Design review of a minibinder against a Bathyarchaeota TIGR04076 family protein

The starting design was a 65-residue minibinder that laid four strands against its target, a TIGR04076 family protein from a Candidatus Bathyarchaeota archaeon. All structures and binding outcomes described here were predicted by computation, and none came from an assay.

Target sequence: MVQPDSYGGAVMAHNLRITVLRTLDPSELFDEMPVTRMDWMVPCEVFSEGQEFIVEGLRVPEGFCESAWRAINHNVRTLLYGGVLPHHEEGNVAVNCCTDGLRPVIFKIERI

Starting design: DDEVWQYTYKDGNEMHQVFILNDDDEPEAMVTVFKDGRQFVFYFEGDYTEDDVDKLIDIAKSKVN

Predicted complex (target, then binder):
């Protein structure tokens, strides 16, 4: 049985905006490095803070890192399809990160 | 145009969102469960309709701890 709060019916896929909130240096996360990092391990150079991407359909935006896309994909799908993320007041928004634990990039993902 | 059938079911502190993708070539379903601050995501291959929503919810409920 469909529940009392259900919304049933066809919904058009939305568009999203992904905004790069932070590009972090490992020194911002660790007082003592858990590993000896290579000299090139600096904050991510693929993304810049404030950079925006428009998501249309379930296609990775031009220039978006593939591993980061995989990391956020489940929330991208939820938001594209009209769902909500109920662990904060803004149900139409997600805050996620890429897969890099030494120099993470933090994204805001919002339905527009 | 991507069309999605979306259903939300709440039962106490659990919320299930069922998305049925009615793409003629490759329809599938996705169920998200939010429970106790945890998020679970389930993907189902095959053809699904509104009649399958309760079944998909039951399957997702059986897998969350």
């Amino acid at each position: 049985m469909v529940q009392p709060d259900s919304y049933g019916g066809a919904v058009m896929a939305h568009n999203l905006r992904i905004t790069v909130l932070r590009t972090l240096d490992p020194s911002e996360l660790f007082d003592e490095m858990p590993v000896t990092r290579m000299d090139w391990m600096v904050p991510c150079e693929v993304f810049s803070e404030g950079q925006e991407f428009i998501v249309e359909g379930l296609r990775v935006p031009e220039g978006f890192c593939e591993s980061a896309w995989r990391a956020i994909n489940h929330n991208v799908r939820t938001l594209l399809y009209g769902g909500v993320l109920p662990h904060h007041e803004e149900g139409n928004v997600a805050v996620n990160c890429c897969t890099d634990g030494l120099r993470p990039v933090i994204f805001k993902i919002e339905r527009i | 145009d991507d069309e999605v059938w979306q259903y939300t079911y709440k039962d106490g502190n659990e919320m299930h969102q069922v998305f049925i993708l009615n793409d003629d070539d490759e329809p599938e379903a996705m169920v998200t469960v939010f429970k106790d601050g945890r998020q679970f995501v389930f993907y189902f291959e095959g053809d699904y309709t509104e009649d399958d929503v309760d079944k998909l919810i039951d399957i997702a409920k059986s897998k969350v701890n």

The binder's first strand ran beside the target's short strand, Y7 to A10, with backbone hydrogen bonds just beyond it from binder V4 and D2 to target V11 and A13. The other strands covered the target's helical stretch from H74 to Y81 and the following loop. Binder F19, L21 and M30 gathered around target Y81, binder E28 formed a salt bridge with target R77, and binder M15 and F34 met target P86. From the binder's helix, D54 touched the target's N-terminus. All mutations below were made in the binder.

1. The first step changed W to Y at position 5, in the first strand, and the variant ranked higher. Tryptophan had rested on target G8, G9 and A10, and tyrosine kept G9 and A10. Binder Y9 gained target S6, while binder M30 traded target Y81 for H74. The smaller ring may have let the sheet settle more comfortably. This variant became the running best.

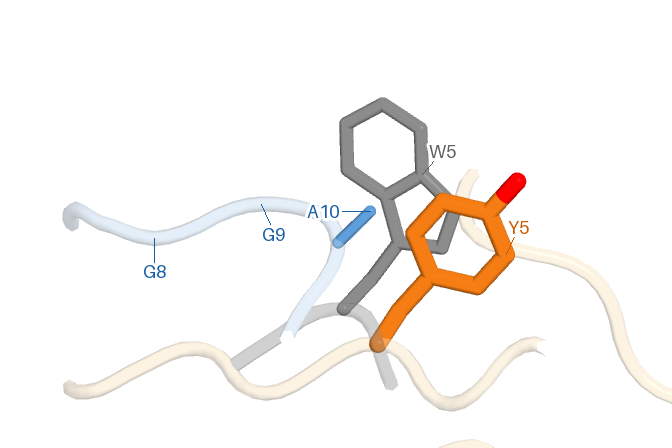
W to Y at position 5, with the old side chain gray, the new one orange and target G8, G9 and A10 blue. Only one of the repeated predictions is pictured each time, with dashes for its possible hydrogen bonds; a bond that most other predictions lack is treated as absent in the text.

2. Y to N at position 7, M to I at position 15 and F to V at position 19 together came out behind in the prediction. In the first strand, N7 only grazed target P4 and S6, where tyrosine had covered V2, G8 and G9. In the second, I15 lost target V84, and V19 lost target T78 and G83. The binder shifted, gaining a salt bridge from its E28 to target R77 but losing the backbone bond from its T8 to target Y7. Reduced packing was a plausible cause, though no single mutation could be blamed.

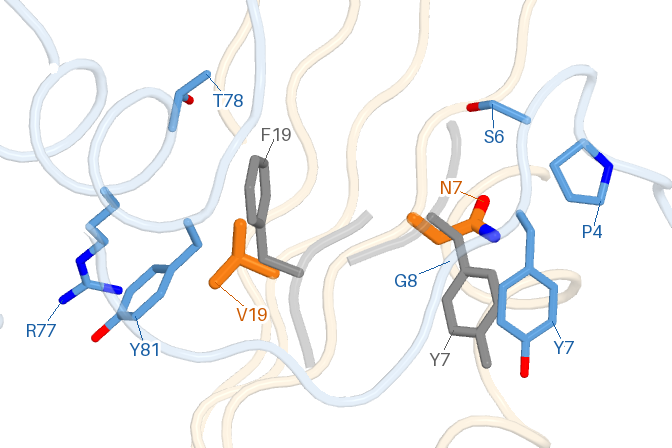
Y to N at position 7 and F to V at position 19, with target P4, S6, T78 and Y81.

3. Changing T to I at position 8 was predicted to be strongly deleterious. This first-strand threonine had lain against target Y7 and shared a backbone hydrogen bond with it. With isoleucine, the binder could not be placed reliably. Isoleucine generally suits strands and can make the same backbone bond, so the contacts did not explain the loss.

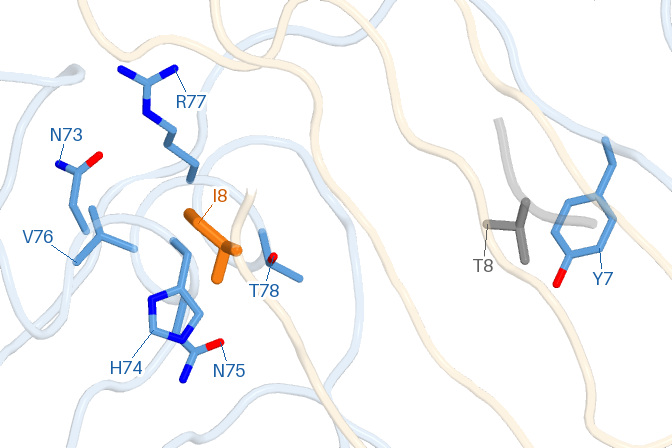
T to I at position 8, laid onto the earlier pose, with target Y7 and N73 to T78.

4. With M to R at position 15, D to E at position 25 and F to Y at position 34, the design ranked far lower. Binder M15 had touched target V84 and P86, binder F34 had touched P86 and H87, and the binder's loop residue D25 had hardly reached the target. No dependable complex emerged. Added charge and polarity may have suited the largely nonpolar patch around target P86 poorly.

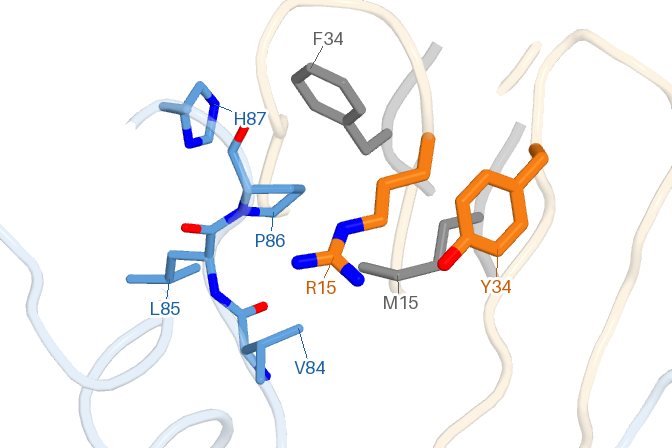
M to R at position 15 and F to Y at position 34, laid onto the earlier pose, with target V84 to H87.

5. The combination of Y to E at position 5, M to Q at position 30 and Q to L at position 39 was heavily disfavored by the calculation. Binder Y5 had covered target G9 and A10, M30 in the third strand had met target H74 and R77, and Q39 in the fourth had hydrogen-bonded to target N75. The variant's placement was uncertain. Making packing residues polar while removing a hydrogen-bonding amide could have hurt at any of these sites.

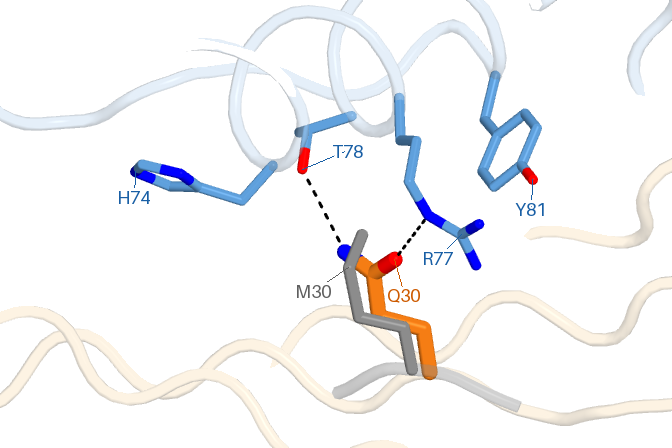
M to Q at position 30, with target H74, R77, T78 and Y81.

6. Q to F at position 6 gave what was expected to be a much weaker binder. In the first strand, glutamine had made a backbone hydrogen bond with target G9 and leaned on V11. The variant had no well-defined position on the target, leaving it unclear why the ring was poorly tolerated in this sequence.

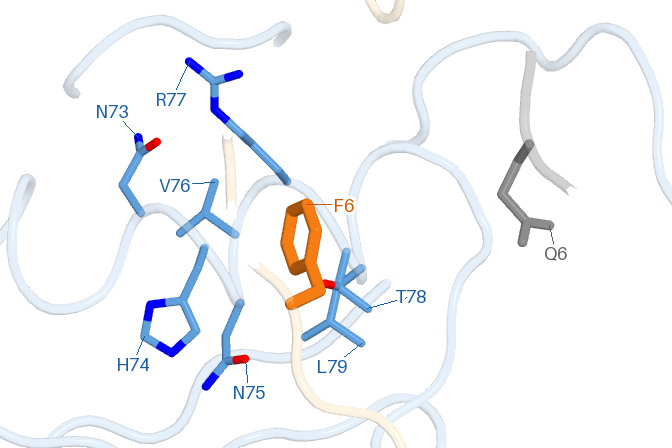
Q to F at position 6, laid onto the earlier pose, with target N73 to L79.

7. In the helix, D to K at position 54 was predicted to be neutral. Aspartate had touched target M1, V2 and Q3 and hydrogen-bonded to the Q3 backbone, whereas lysine found no lasting partner. Binder Y7 and Y9 also let go of target V2 and Q3, respectively. The target's N-terminal tip therefore seemed to contribute little. The running best still carried only the mutation from step 1.

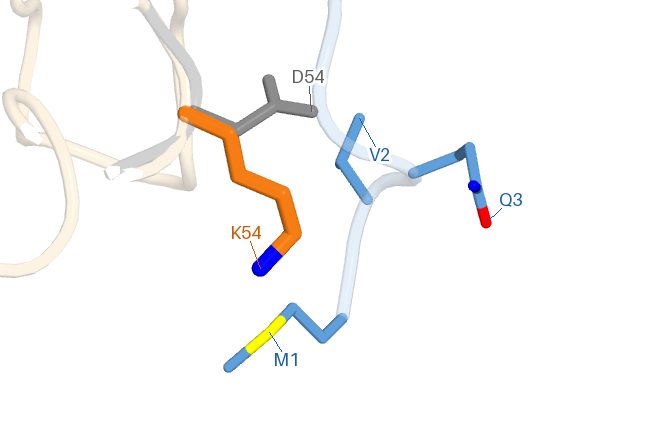
D to K at position 54, with target M1, V2 and Q3.

8. This step joined Q to F at position 17, E to Q at position 26 and Q to T at position 39, and it came out far behind in the prediction. Binder Q17 had hydrogen-bonded to the backbone of target V84, the loop residue E26 through its own backbone to target R77, and Q39 to target N75. The variant could not be positioned with confidence. Phenylalanine cannot replace an amide's hydrogen bond and threonine may have been too short, but their effects were not separated.

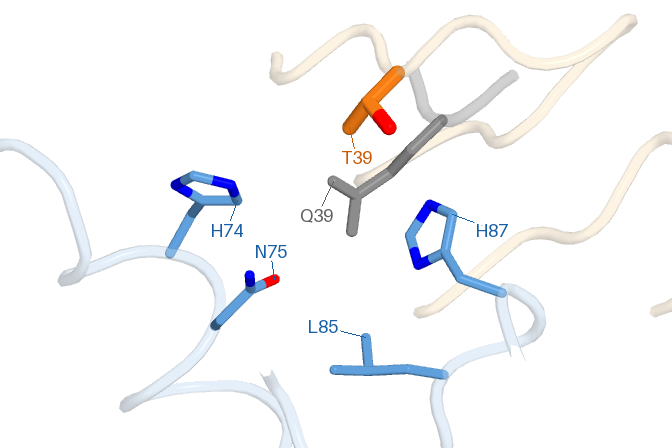
Q to T at position 39, with target H74, N75, L85 and H87.

9. D to P at position 2 ranked far lower. In the running best, this loop residue had no persistent contact with the target, and the variant gave no trustworthy complex. Proline restricts the backbone and removes its amide hydrogen, which might have disturbed the entry to the first strand, but the contacts offered no explanation.

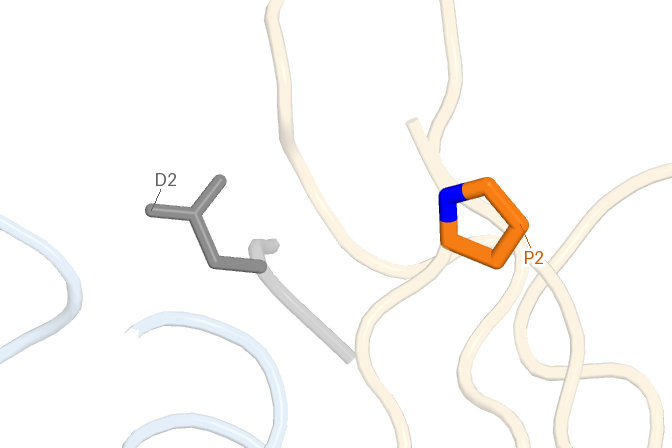
D to P at position 2, laid onto the earlier pose, with no target residue close enough to draw.

10. Q to F at position 6, L to F at position 21 and D to K at position 54 were together predicted to be beneficial. Binder F6 kept the backbone bond to target G9 and the contact with V11, and also reached G82 and G83, where glycines leave room for a ring. In the second strand, F21 spanned target R77 and Y81, whereas leucine had met only Y81. Binder E28 gained a salt bridge to target R77, while binder E26 lost its bond there. K54 again released the target's N-terminus, and binder Y7 and T8 lost some packing.

All three mutations entered the running best. Alone, the position 6 mutation had been very costly and the position 54 mutation neutral, so the effect of F6 appeared to depend on its surroundings. F21 may have steadied an arrangement that accommodated it, but was never tested alone.

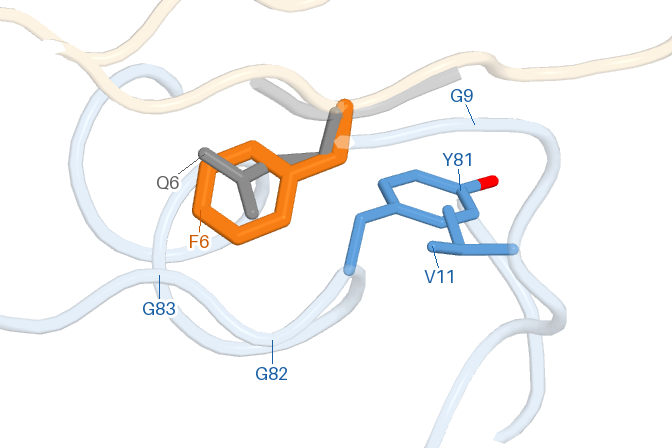
Q to F at position 6, with target G9, V11, Y81, G82 and G83.

11. After M to F at position 15, the design was expected to be a far weaker binder. Methionine had reached from the second strand to target V84 and P86, and with phenylalanine no convincing binding arrangement was found. Both are nonpolar, which suggested that this site needed a slender or flexible side chain.

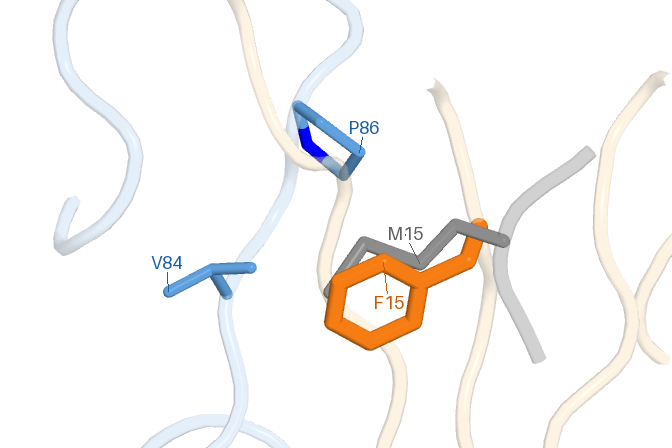
M to F at position 15, laid onto the earlier pose, with target V84 and P86.

12. Tried by itself, F to Y at position 34 was strongly disfavored by the calculation. The third-strand phenylalanine had sat against target P86 and H87, and one added hydroxyl left the binder's placement unresolved. That group may have lacked room or a hydrogen-bond partner. The same mutation could have contributed to the loss in step 4.

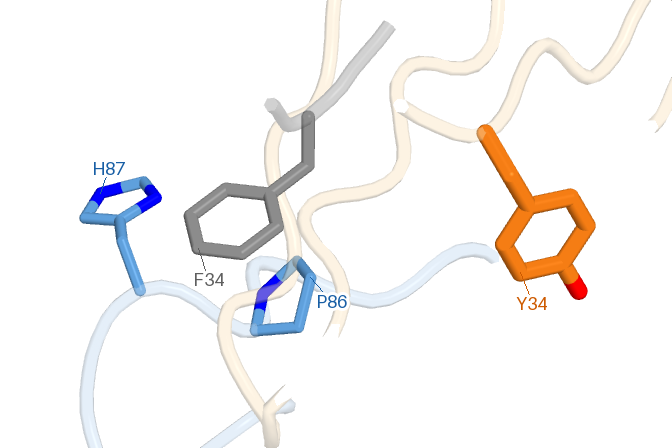
F to Y at position 34, laid onto the earlier pose, with target P86 and H87.

13. Y to F at position 7 came out level in the prediction and was not carried forward. Either ring lay over target G8 and G9. The hydroxyl thus seemed dispensable, with the flat ring doing the packing on these glycines, a reading that also fitted the contacts lost with asparagine in step 2.

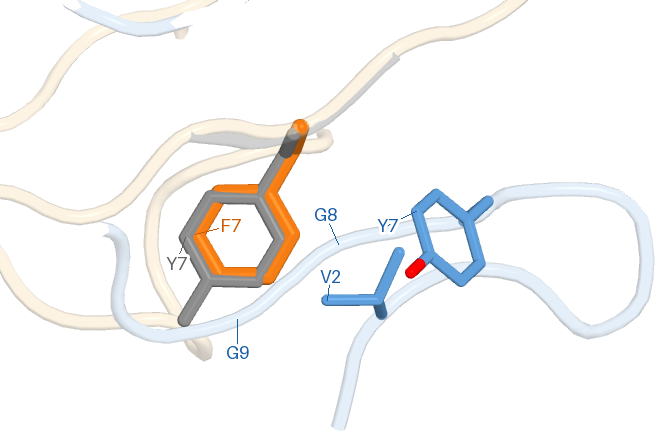
Y to F at position 7, with target V2, Y7, G8 and G9.

14. Mutating F to D at position 6 was predicted to be severely deleterious. The ring had covered target V11, G82 and G83, and the aspartate variant had no reliable fit. A short, charged side chain probably could not replace that packing and would have been costly to shield from water.

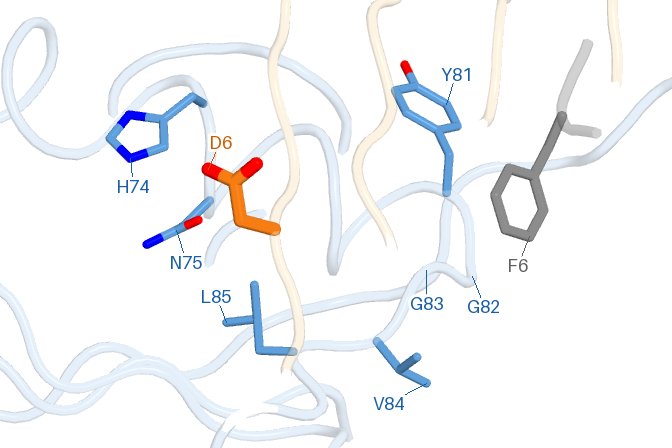
F to D at position 6, laid onto the earlier pose, with target H74, N75 and Y81 to L85.

15. The variant with T to E at position 8 ranked lower. The backbone bond to target Y7 survived, but binder Q17 lost its packing against target G83 and V84, and binder Q39 lost a hydrogen bond to target H74. The cost may have been indirect, through a small adjustment of the sheet. Neither isoleucine nor glutamate had matched threonine here.

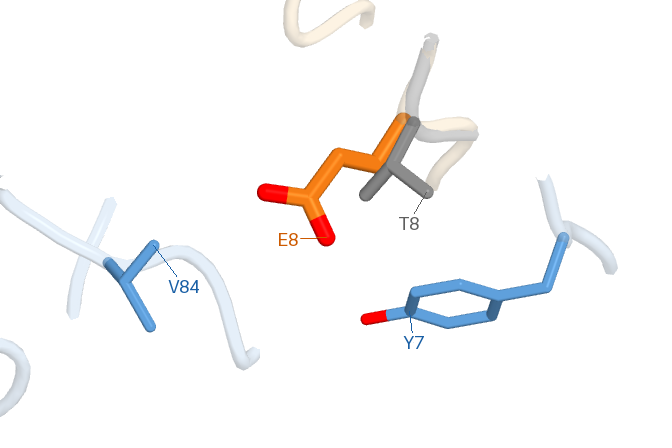
T to E at position 8, with target Y7 and V84.

16. T to N at position 32, in the third strand, was favored by the calculation. Threonine had only brushed target T78, whereas asparagine, whose polar atoms reach farther, hydrogen-bonded to it. That bond apparently outweighed the packing lost between binder M15 and target V84, and between binder Q17 and target G83 and V84. The mutation joined the running best.

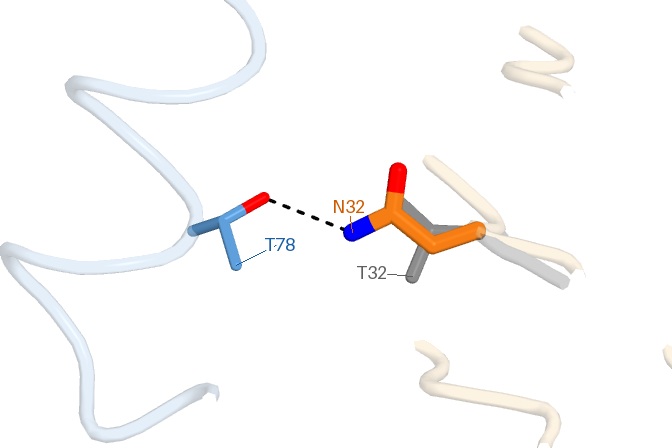
T to N at position 32, with target T78.

17. Combining D to P at position 2, N to D at position 13 and K to E at position 55 put the design far behind in the prediction. Neither the two loop residues nor K55 in the helix had held a steady target contact, and the variant's binding mode was uncertain. Proline might have been enough, given step 9, although the two new acidic side chains could also have mattered.

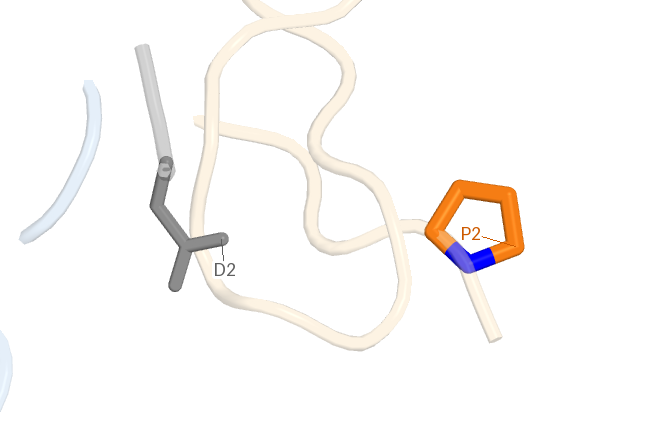
D to P at position 2, laid onto the earlier pose, with no target residue near enough to show.

18. With H to F at position 16, in the second strand, the design was expected to be a much weaker binder. Histidine had not consistently touched the target, yet the variant could not be seated with any certainty. The contacts did not account for this, and an effect on the binder's own fold was only a possibility.

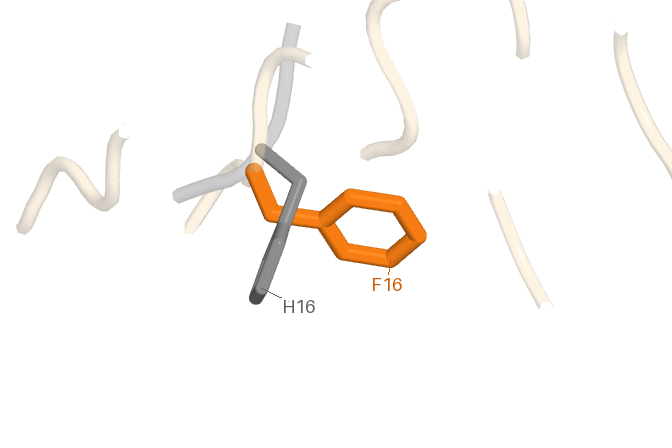
H to F at position 16, with no target residue close enough to draw.

The best design overall was the one from step 16. It carried W to Y at position 5, Q to F at position 6, L to F at position 21, T to N at position 32 and D to K at position 54. It ranked far higher than the starting design, and its interface was predicted with confidence.

Final design: DDEVYFYTYKDGNEMHQVFIFNDDDEPEAMVNVFKDGRQFVFYFEGDYTEDDVKKLIDIAKSKVN

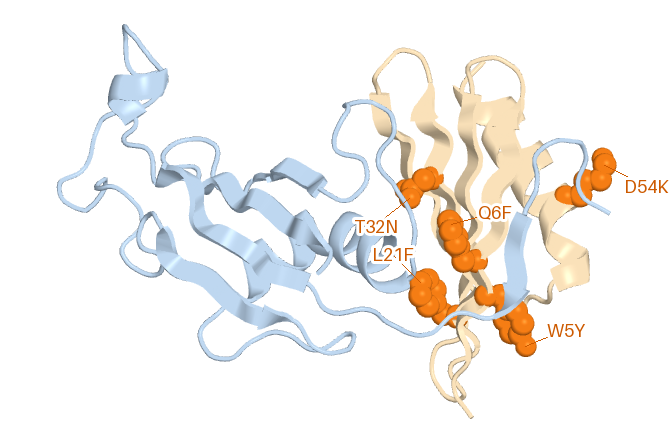
The whole final complex, with the target pale blue, the binder pale orange and the side chains that differ from the start as orange spheres.

For this target, the predictions favored a binder strand paired through the backbone at positions 4, 6 and 8 with target V11, G9 and Y7. Along it, they preferred tyrosine to tryptophan at position 5, accepted tyrosine or phenylalanine at 7, and preferred threonine at 8. Phenylalanine at 6 was favored only when introduced with F21 and K54.

Over the target's helical stretch, the favored design placed aromatic F19 and F21 against target Y81, and nonpolar M30 and V41 against target H74. Polar side chains of suitable reach completed the face, linking binder E28 to target R77, N32 to target T78, Q39 to target N75 and Q17 to the backbone of target V84. Of these, only N32 was tested alone. Beside target P86, the predictions preferred methionine at binder position 15 and phenylalanine at 34.

The calculations argued against phenylalanine at binder position 15, tyrosine at 34 and acidic residues at 6 or 8. They also disfavored proline at 2 and phenylalanine at 16, so a lack of steady target contacts did not make a position safe to change. By contrast, the contacts between binder position 54 and the target's N-terminal tip could be given up at little predicted cost.